# Fitting an antibody to steroid Delta-isomerase

How does an antibody hold a surface where oily side chains lie among charged and amide groups? Covering the oily ones is usually favourable, but polar groups that lose their water need new partners. This site on steroid Delta-isomerase from Pseudomonas putida poses that problem. Nothing here comes from a measurement: every structure and outcome is predicted.

Target sequence: MNLPTAQEVQGLMARYIELVDVGDIEAIVQMYADDATVEDPFGQPPIHGREQIAAFYRQGLGGGKVRACLTGPVRASHNGCGAMPFRVEMVWNGQPCALDVIDVMRFDEHGRIQTMQAYWSEVNLSVREPQ

Starting antibody Fv: VH: QVQLQESGPGLVKPSQTLSLTCSFSGFSLSTDSVGVGWIRQPSGKGLEWLAHIWSDDVKYYNPSLKSRLTISKDTSKNQVSLKITSVTAADTAVYFCAHLGGGPPSFDYWGQGTLVTVSS VL: DIQMTQSTSSLSASVGDRVTITCRASQSSSGSLNWYQQKPGKAVKLLIYYAKLLQSGVPSRFSGSGSGTDYTLTISSLQQEDFATYFCQQYYNGVLTFGQGTKLEIK

In silico complex, binder last:
Amino acid sequence: MNLPTAQEVQGLMARYIELVDVGDIEAIVQMYADDATVEDPFGQPPIHGREQIAAFYRQGLGGGKVRACLTGPVRASHNGCGAMPFRVEMVWNGQPCALDVIDVMRFDEHGRIQTMQAYWSEVNLSVREPQ
Amino acid sequence: QVQLQESGPGLVKPSQTLSLTCSFSGFSLSTDSVGVGWIRQPSGKGLEWLAHIWSDDVKYYNPSLKSRLTISKDTSKNQVSLKITSVTAADTAVYFCAHLGGGPPSFDYWGQGTLVTVSS
Amino acid sequence: DIQMTQSTSSLSASVGDRVTITCRASQSSSGSLNWYQQKPGKAVKLLIYYAKLLQSGVPSRFSGSGSGTDYTLTISSLQQEDFATYFCQQYYNGVLTFGQGTKLEIK
Repeated sequence: MNLPTAQEVQGLMARYIELVDVGDIEAIVQMYADDATVEDPFGQPPIHGREQIAAFYRQGLGGGKVRACLTGPVRASHNGCGAMPFRVEMVWNGQPCALDVIDVMRFDEHGRIQTMQAYWSEVNLSVREPQ
Repeated sequence: QVQLQESGPGLVKPSQTLSLTCSFSGFSLSTDSVGVGWIRQPSGKGLEWLAHIWSDDVKYYNPSLKSRLTISKDTSKNQVSLKITSVTAADTAVYFCAHLGGGPPSFDYWGQGTLVTVSS
Repeated sequence: DIQMTQSTSSLSASVGDRVTITCRASQSSSGSLNWYQQKPGKAVKLLIYYAKLLQSGVPSRFSGSGSGTDYTLTISSLQQEDFATYFCQQYYNGVLTFGQGTKLEIK
């Protein structure tokens, strides 16, 4: 695949959210370039390369209690970039929680994620009463 | 339900290797997405993280001590071990192991600690 | 590398007081900050995780706040059992760093 078109960026980023929702860590990692960077949350120093990225997703998703869905359309540019709003639901120490996140991605000439920046902080966290 | 217990030699001579074992129950390093870490506290001083290991065998070490530390797990025995080489009097401390939750990382359950004295 | 500073090493207070303990990180955090309580002869306890989330079984008089580099632990009405040493701790990229601790003593 060459540099993805705006329509292809939309499809790739929607697929990423589907993979997060089901927790398919290996498939998520395969979406990344070998030398990709992840800033999650944005404002922290980036993690670099597929090995660190795999460890990151194993820690976040490996418990199997994470669900994710888009909360609006994927915005895509003509230069292989996109941004999307989505919501992640998880259980932390028995407490149901949710995060409202925007991911910003840049794709390379092979259609792999070269950079990913996740915009969120504690102000985007909702905590529900455990039942 | 989650319980951790440290065991160690009590007394170690300088230059020797300190070996510590954390035995735990109430969770699994083979089926759960969690970790176990080691923290020490010299008498009258603060807490110092040493190392931790995740269920997928990813390991992290305190950068200032990394060359002397080895952490490992034995999932069949529900144990995590720490080795510290070339000990000195500065390694005299109470050593704790603790459960490290999968998200967000925090030491949510601790052992009681075991004292190790380095003395010639 | 990240340093955690608790500028007050010892704090005196009376039962019923509102107490605030501060922690400053040398590098900005997105809430990967925890608070622990240590009493002599007892296991260390997690109080607050992710800057503001209350651990199960911790009394509601404990709360956490802050963002970026500045964080606080607040005890809204101090009880006899709250006299202890309190540590903040940050998790960043697999590295955990504790503050020096703040000992809370009876006035």

Numbering runs sequentially along each chain, without an antibody numbering scheme. Binder residues are marked heavy-chain or light-chain, and the CDRs are their recognition loops. Each design is built on and compared with the template, the best design so far. At first this is the starting antibody, which has no reliable placement on the target.

## The CDR-L3 loop

Should you prioritize light-chain Y92V/N93Y when choosing binders to make?

Result: No, predicted binding falls. One replacement trades an aromatic ring for a small branched side chain, and its neighbour trades an amide for a ring. Neither version docks convincingly, so no contact explains the loss, and neither replacement can be blamed alone. The template stays.

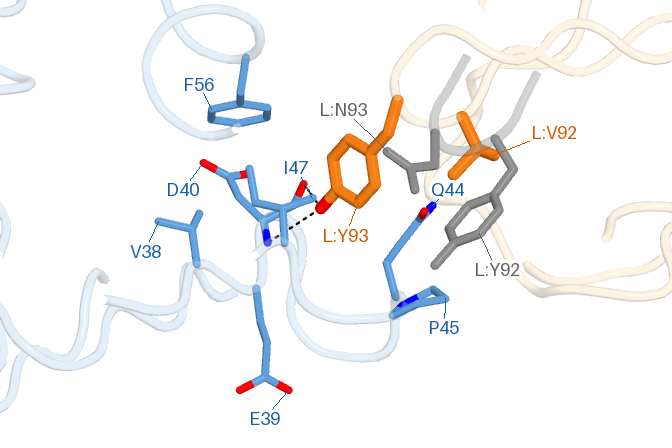
Light-chain Y92V/N93Y, with old side chains in gray, new ones in orange and target residues, including Q44, P45 and I47, in blue. Here and below, any dashes link polar atoms that lie close in one sampled model; the text follows the consensus of the predictions, so the two can differ.

## The heavy-chain loops

Does heavy-chain Y60N sacrifice predicted binding strength?

Result: Yes, the design is expected to bind more weakly and is dropped. Asparagine can still form hydrogen bonds at this CDR-H2 position, but lacks tyrosine's reach and broad face. Those may matter, although no dependable pose exists to show it.

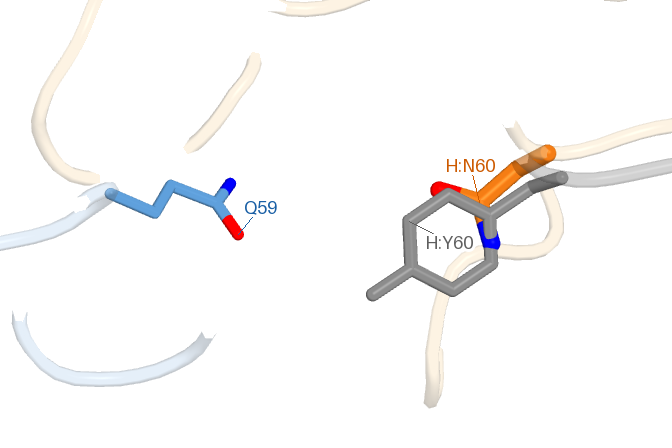
Heavy-chain Y60N with target Q59.

Is heavy-chain D56Y predicted to improve on the template?

Result: No, the two are roughly equal. CDR-H2 exchanges a negative charge for a large neutral ring, and the antibody's placement remains uncertain. Aspartate stays.

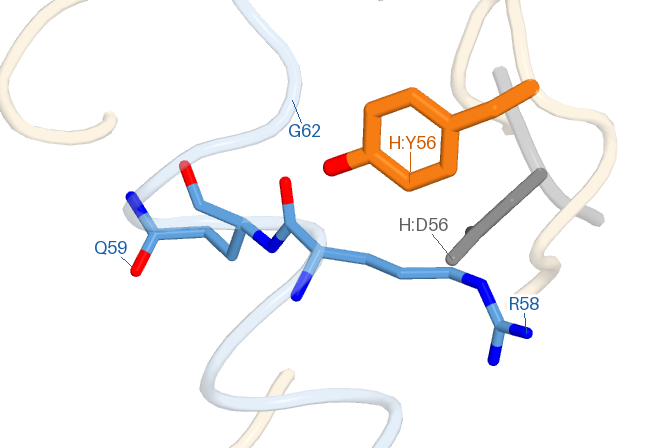
Heavy-chain D56Y with target R58, Q59 and G62.

Can you say whether heavy-chain S33V raises predicted binding?

Result: It doesn't; it lowers it. A small hydroxyl side chain in CDR-H1 becomes branched and nonpolar. With no settled pose on either side of the comparison, the cause is unclear, and the template is unchanged.

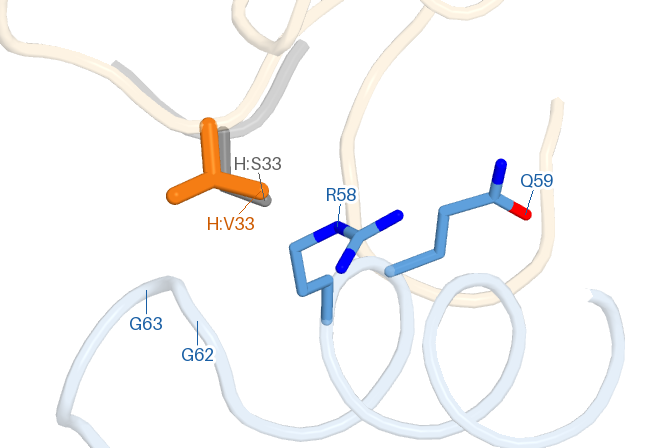
Heavy-chain S33V with target R58, Q59, G62 and G63.

What do you expect heavy-chain P104W to do to complex formation?

Result: Complex formation is predicted to be disfavoured, so proline stays. Tryptophan adds bulk to CDR-H3 and removes proline's restraint on the backbone. Either could be costly, but there are no trustworthy contacts to decide between them.

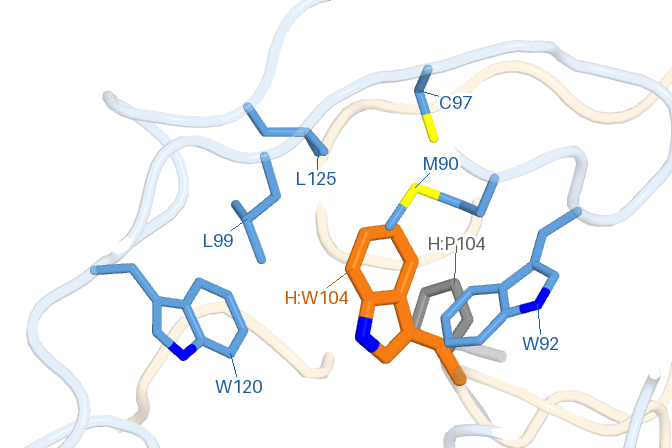
Heavy-chain P104W with target residues including W92, W120 and L125.

Is predicted binding worse or better with heavy-chain D32E?

Result: Neither; it is about the same. Glutamate keeps the negative charge in CDR-H1 and extends it by one carbon. This modest change leaves the pose unresolved and is not carried forward.

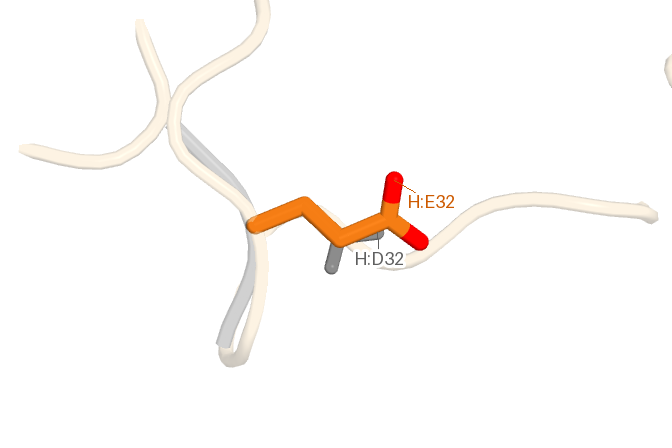
Heavy-chain D32E, with no target residue near enough to draw.

## Around CDR-L2

Does light-chain L54K deserve priority among binders to make?

Result: There is no particular reason; predicted binding is essentially unchanged. The original leucine has no reliable pose to compare, while the positively charged lysine only grazes target Q95. So marginal a contact probably offers little, and leucine stays.

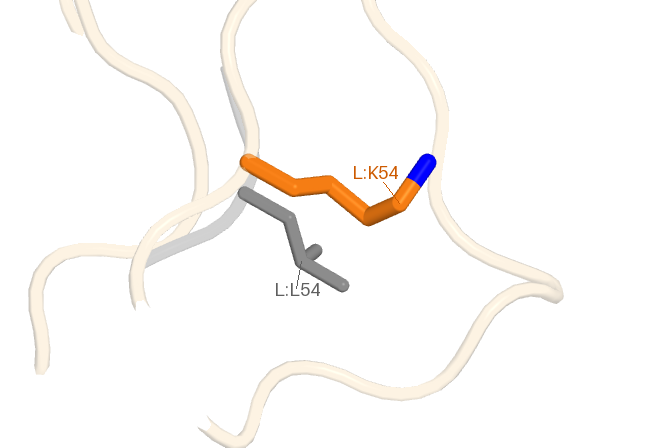
Light-chain L54K, with no target residue close enough to show.

Does light-chain Y50F cost any predicted binding strength?

Result: No, predicted strength improves slightly, and this design becomes the template. Where the tyrosine version has no dependable placement, phenylalanine rests against target W92, W120, E122 and L125.

The replacement removes only a hydroxyl. Two tryptophans and a leucine make a largely hydrophobic patch, so a plausible reading is that a plain ring suits it better than one whose polar tip must shed water.

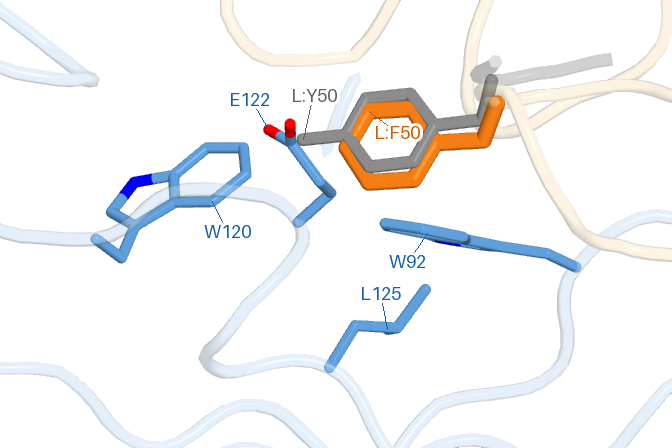
Light-chain Y50F with target W92, W120, E122 and L125.

Would light-chain L54N be a predicted improvement on this template?

Result: No, it is roughly equal and is not kept. Leucine makes no lasting target contact, and asparagine merely brushes target Q95. The light-chain G31 backbone loses its hydrogen bond to target E122, and light-chain L53 leaves target W92, without an evident penalty. As with lysine, the position appears tolerant.

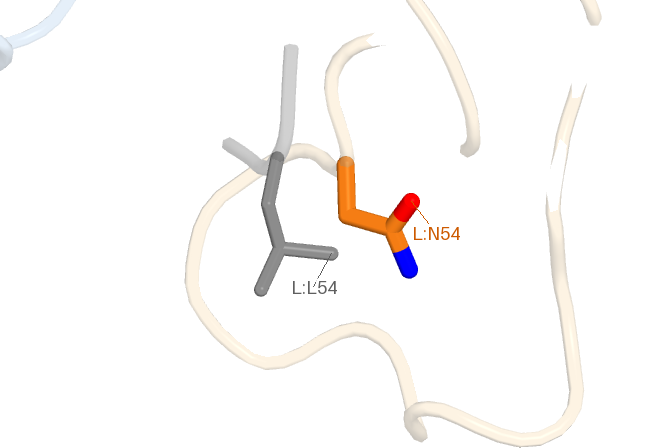
Light-chain L54N, with no target residue within drawing range.

## CDR-H2 and CDR-L2 together

Does heavy-chain V58D/light-chain F50Y raise predicted binding?

Result: It doesn't; it lowers it, and the template stands. Beforehand, the CDR-H2 valine lightly touches target A55 and the phenylalanine covers the hydrophobic patch. Afterwards, the antibody cannot be placed with confidence. Both replacements add polarity near nonpolar target side chains, which may explain the loss, but their shares cannot be separated here.

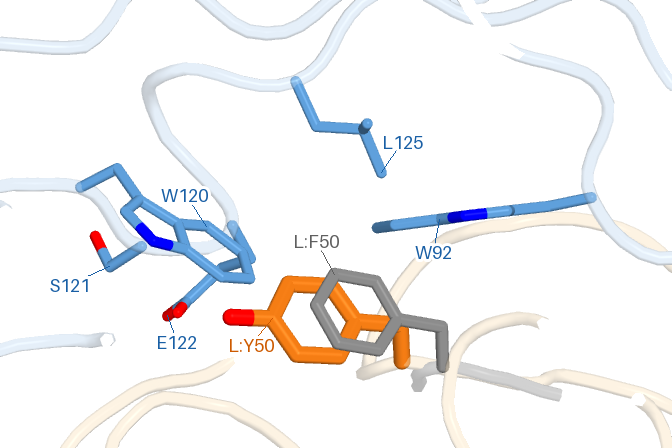
Light-chain F50Y with target W92, W120, S121, E122 and L125.

## CDR-H1 and CDR-H3

How would heavy-chain S33V/P105N affect complex formation?

Result: Complex formation is predicted to be favoured, and both replacements enter the template. Heavy-chain S33 only skims target G62 and G63, whereas valine packs against G62. Glycine has no side chain, so a compact nonpolar group can approach its backbone closely. In CDR-H3, heavy-chain P105 has no persistent contact, and asparagine just reaches target Q59.

Elsewhere, heavy-chain V58 settles against target A55, heavy-chain Y60 hydrogen-bonds to target Q59, and heavy-chain G103 forms a backbone-to-backbone hydrogen bond with that same glutamine. Removing proline may let the loop adjust. However, the valine alone fares worse on the starting antibody, and the asparagine is never tested alone, so the credit belongs to the pair in this background.

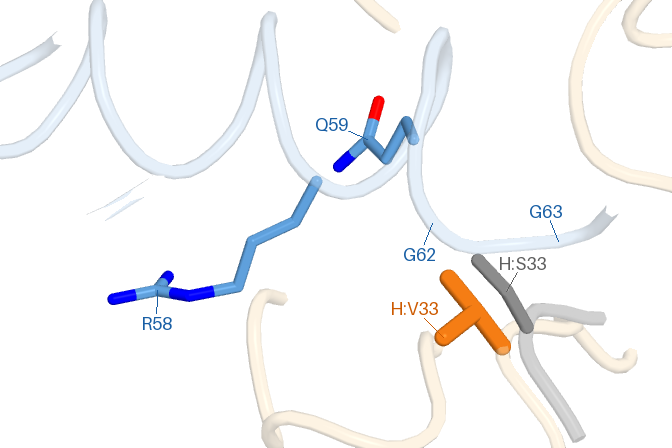
Heavy-chain S33V with target R58, Q59, G62 and G63.

Is modelled binding worse or better with heavy-chain S106T?

Result: Worse, so the template keeps serine. Threonine adds a methyl group to CDR-H3, and neither side chain holds a steady target contact. The heavy-chain G102 backbone gains hydrogen bonding to target N93, and heavy-chain V33 gains packing on target Q59.

Meanwhile, heavy-chain Y60 and G103 lose their hydrogen bonds to target Q59, and the light-chain S28 backbone loses its bond to target Q44. On this template, the added branch seems to shift the loop into an unfavourable trade.

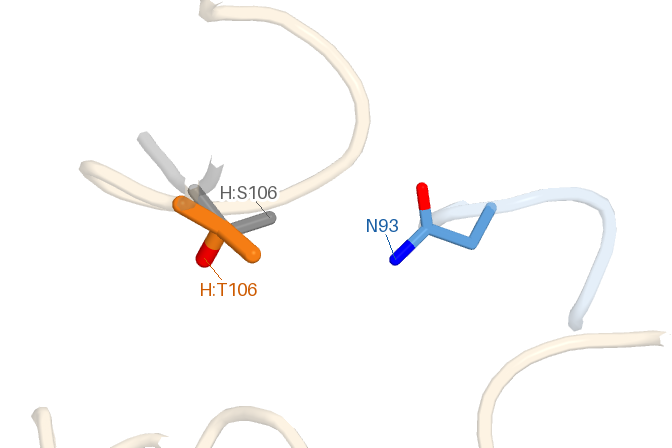
Heavy-chain S106T with target N93.

## CDR-L3 and CDR-H3

Should you put light-chain L96A high among the binders to make?

Result: Yes, predicted binding rises, and this design becomes the template. Neither leucine nor alanine at this CDR-L3 position touches the target consistently. The contact gained lies elsewhere, between light-chain S67 and target E122. This end of CDR-L3 commonly lies between the antibody's two domains, so a smaller side chain may let them settle differently, though the contacts do not establish that.

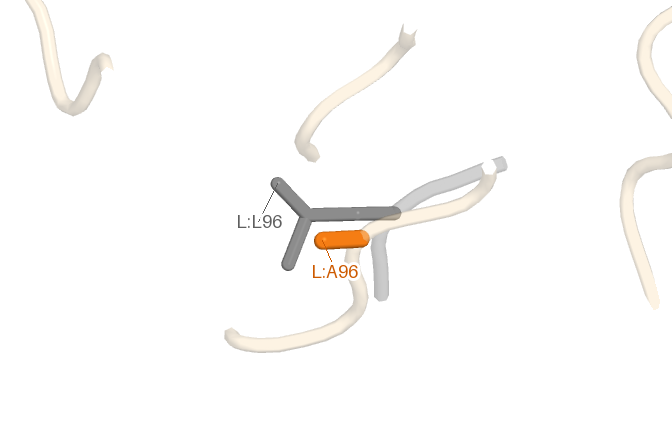
Light-chain L96A, with no target residue near enough to appear.

Does light-chain N93L sacrifice predicted strength?

Result: Yes, predicted strength is lost, and asparagine stays. Both side chains lie against target I47, so the oilier leucine finds no new partner. Light-chain Q27, S30 and F50 gain packing on target P45, W120 and E122, respectively.

In exchange, heavy-chain V58 loses its packing on target A55, and light-chain Y49 and L53 lose theirs on target W92. The antibody may be tilting away from more useful contacts.

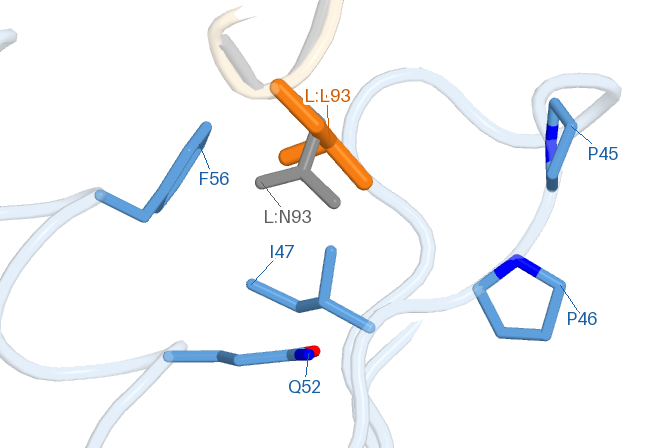
Light-chain N93L with target P45, P46, I47, Q52 and F56.

Is heavy-chain S106T predicted to improve on the current template?

Result: Yes, it is a predicted improvement, and it is kept. Serine has no stable target contact, while threonine faintly touches target N93, which hardly explains the gain. The earlier template, on which this replacement fares worse, differs only in having leucine at light-chain position 96. Perhaps alanine there leaves room for threonine's methyl group.

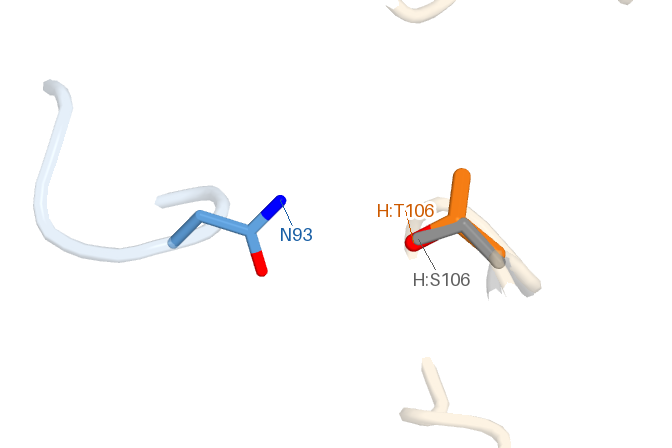
Heavy-chain S106T shown with target N93.

## The whole interface

The best design carries heavy-chain S33V/P105N/S106T and light-chain Y50F/L96A. It is predicted to bind far better than the starting antibody, and its interface is modelled with confidence.

Final sequence: VH: QVQLQESGPGLVKPSQTLSLTCSFSGFSLSTDVVGVGWIRQPSGKGLEWLAHIWSDDVKYYNPSLKSRLTISKDTSKNQVSLKITSVTAADTAVYFCAHLGGGPNTFDYWGQGTLVTVSS VL: DIQMTQSTSSLSASVGDRVTITCRASQSSSGSLNWYQQKPGKAVKLLIYFAKLLQSGVPSRFSGSGSGTDYTLTISSLQQEDFATYFCQQYYNGVATFGQGTKLEIK

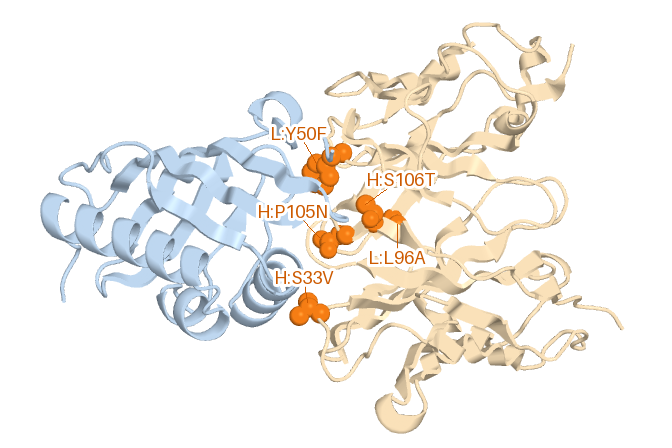
The final complex, with the target in pale blue, the binder in pale orange and side chains that differ from the start as orange spheres.

The predictions favour nonpolar cover for target W92, W120 and L125. Light-chain F50 supplies a plain aromatic ring, supported by light-chain Y49 and L53 and heavy-chain P104. Hydrogen bonds line the rim: light-chain K52 reaches the backbone of target E122 and L125, the light-chain G31 backbone meets target E122, and light-chain Q55 pairs with target N93.

Along the target helix around Q59, they favour mixed chemistry. Heavy-chain W54 packs against that glutamine, while heavy-chain Y60 and the G103 backbone hydrogen-bond to it. Compact heavy-chain V33 covers target G62 and G63, and heavy-chain V58 covers target A55. Heavy-chain D56 forms a salt bridge with target R58, although tyrosine does about as well in the starting antibody. At the target loop bearing Q44, P45 and I47, the favoured design retains aromatic light-chain Y92 and the amide of light-chain N93.

In the backgrounds tested, the predictions discourage shortening heavy-chain Y60 to asparagine, enlarging heavy-chain P104 to tryptophan, placing leucine at light-chain 93, or adding polarity at heavy-chain 58 and light-chain 50 together. They favour some side chains in company: heavy-chain V33 with heavy-chain N105, and heavy-chain T106 with a small alanine at light-chain 96.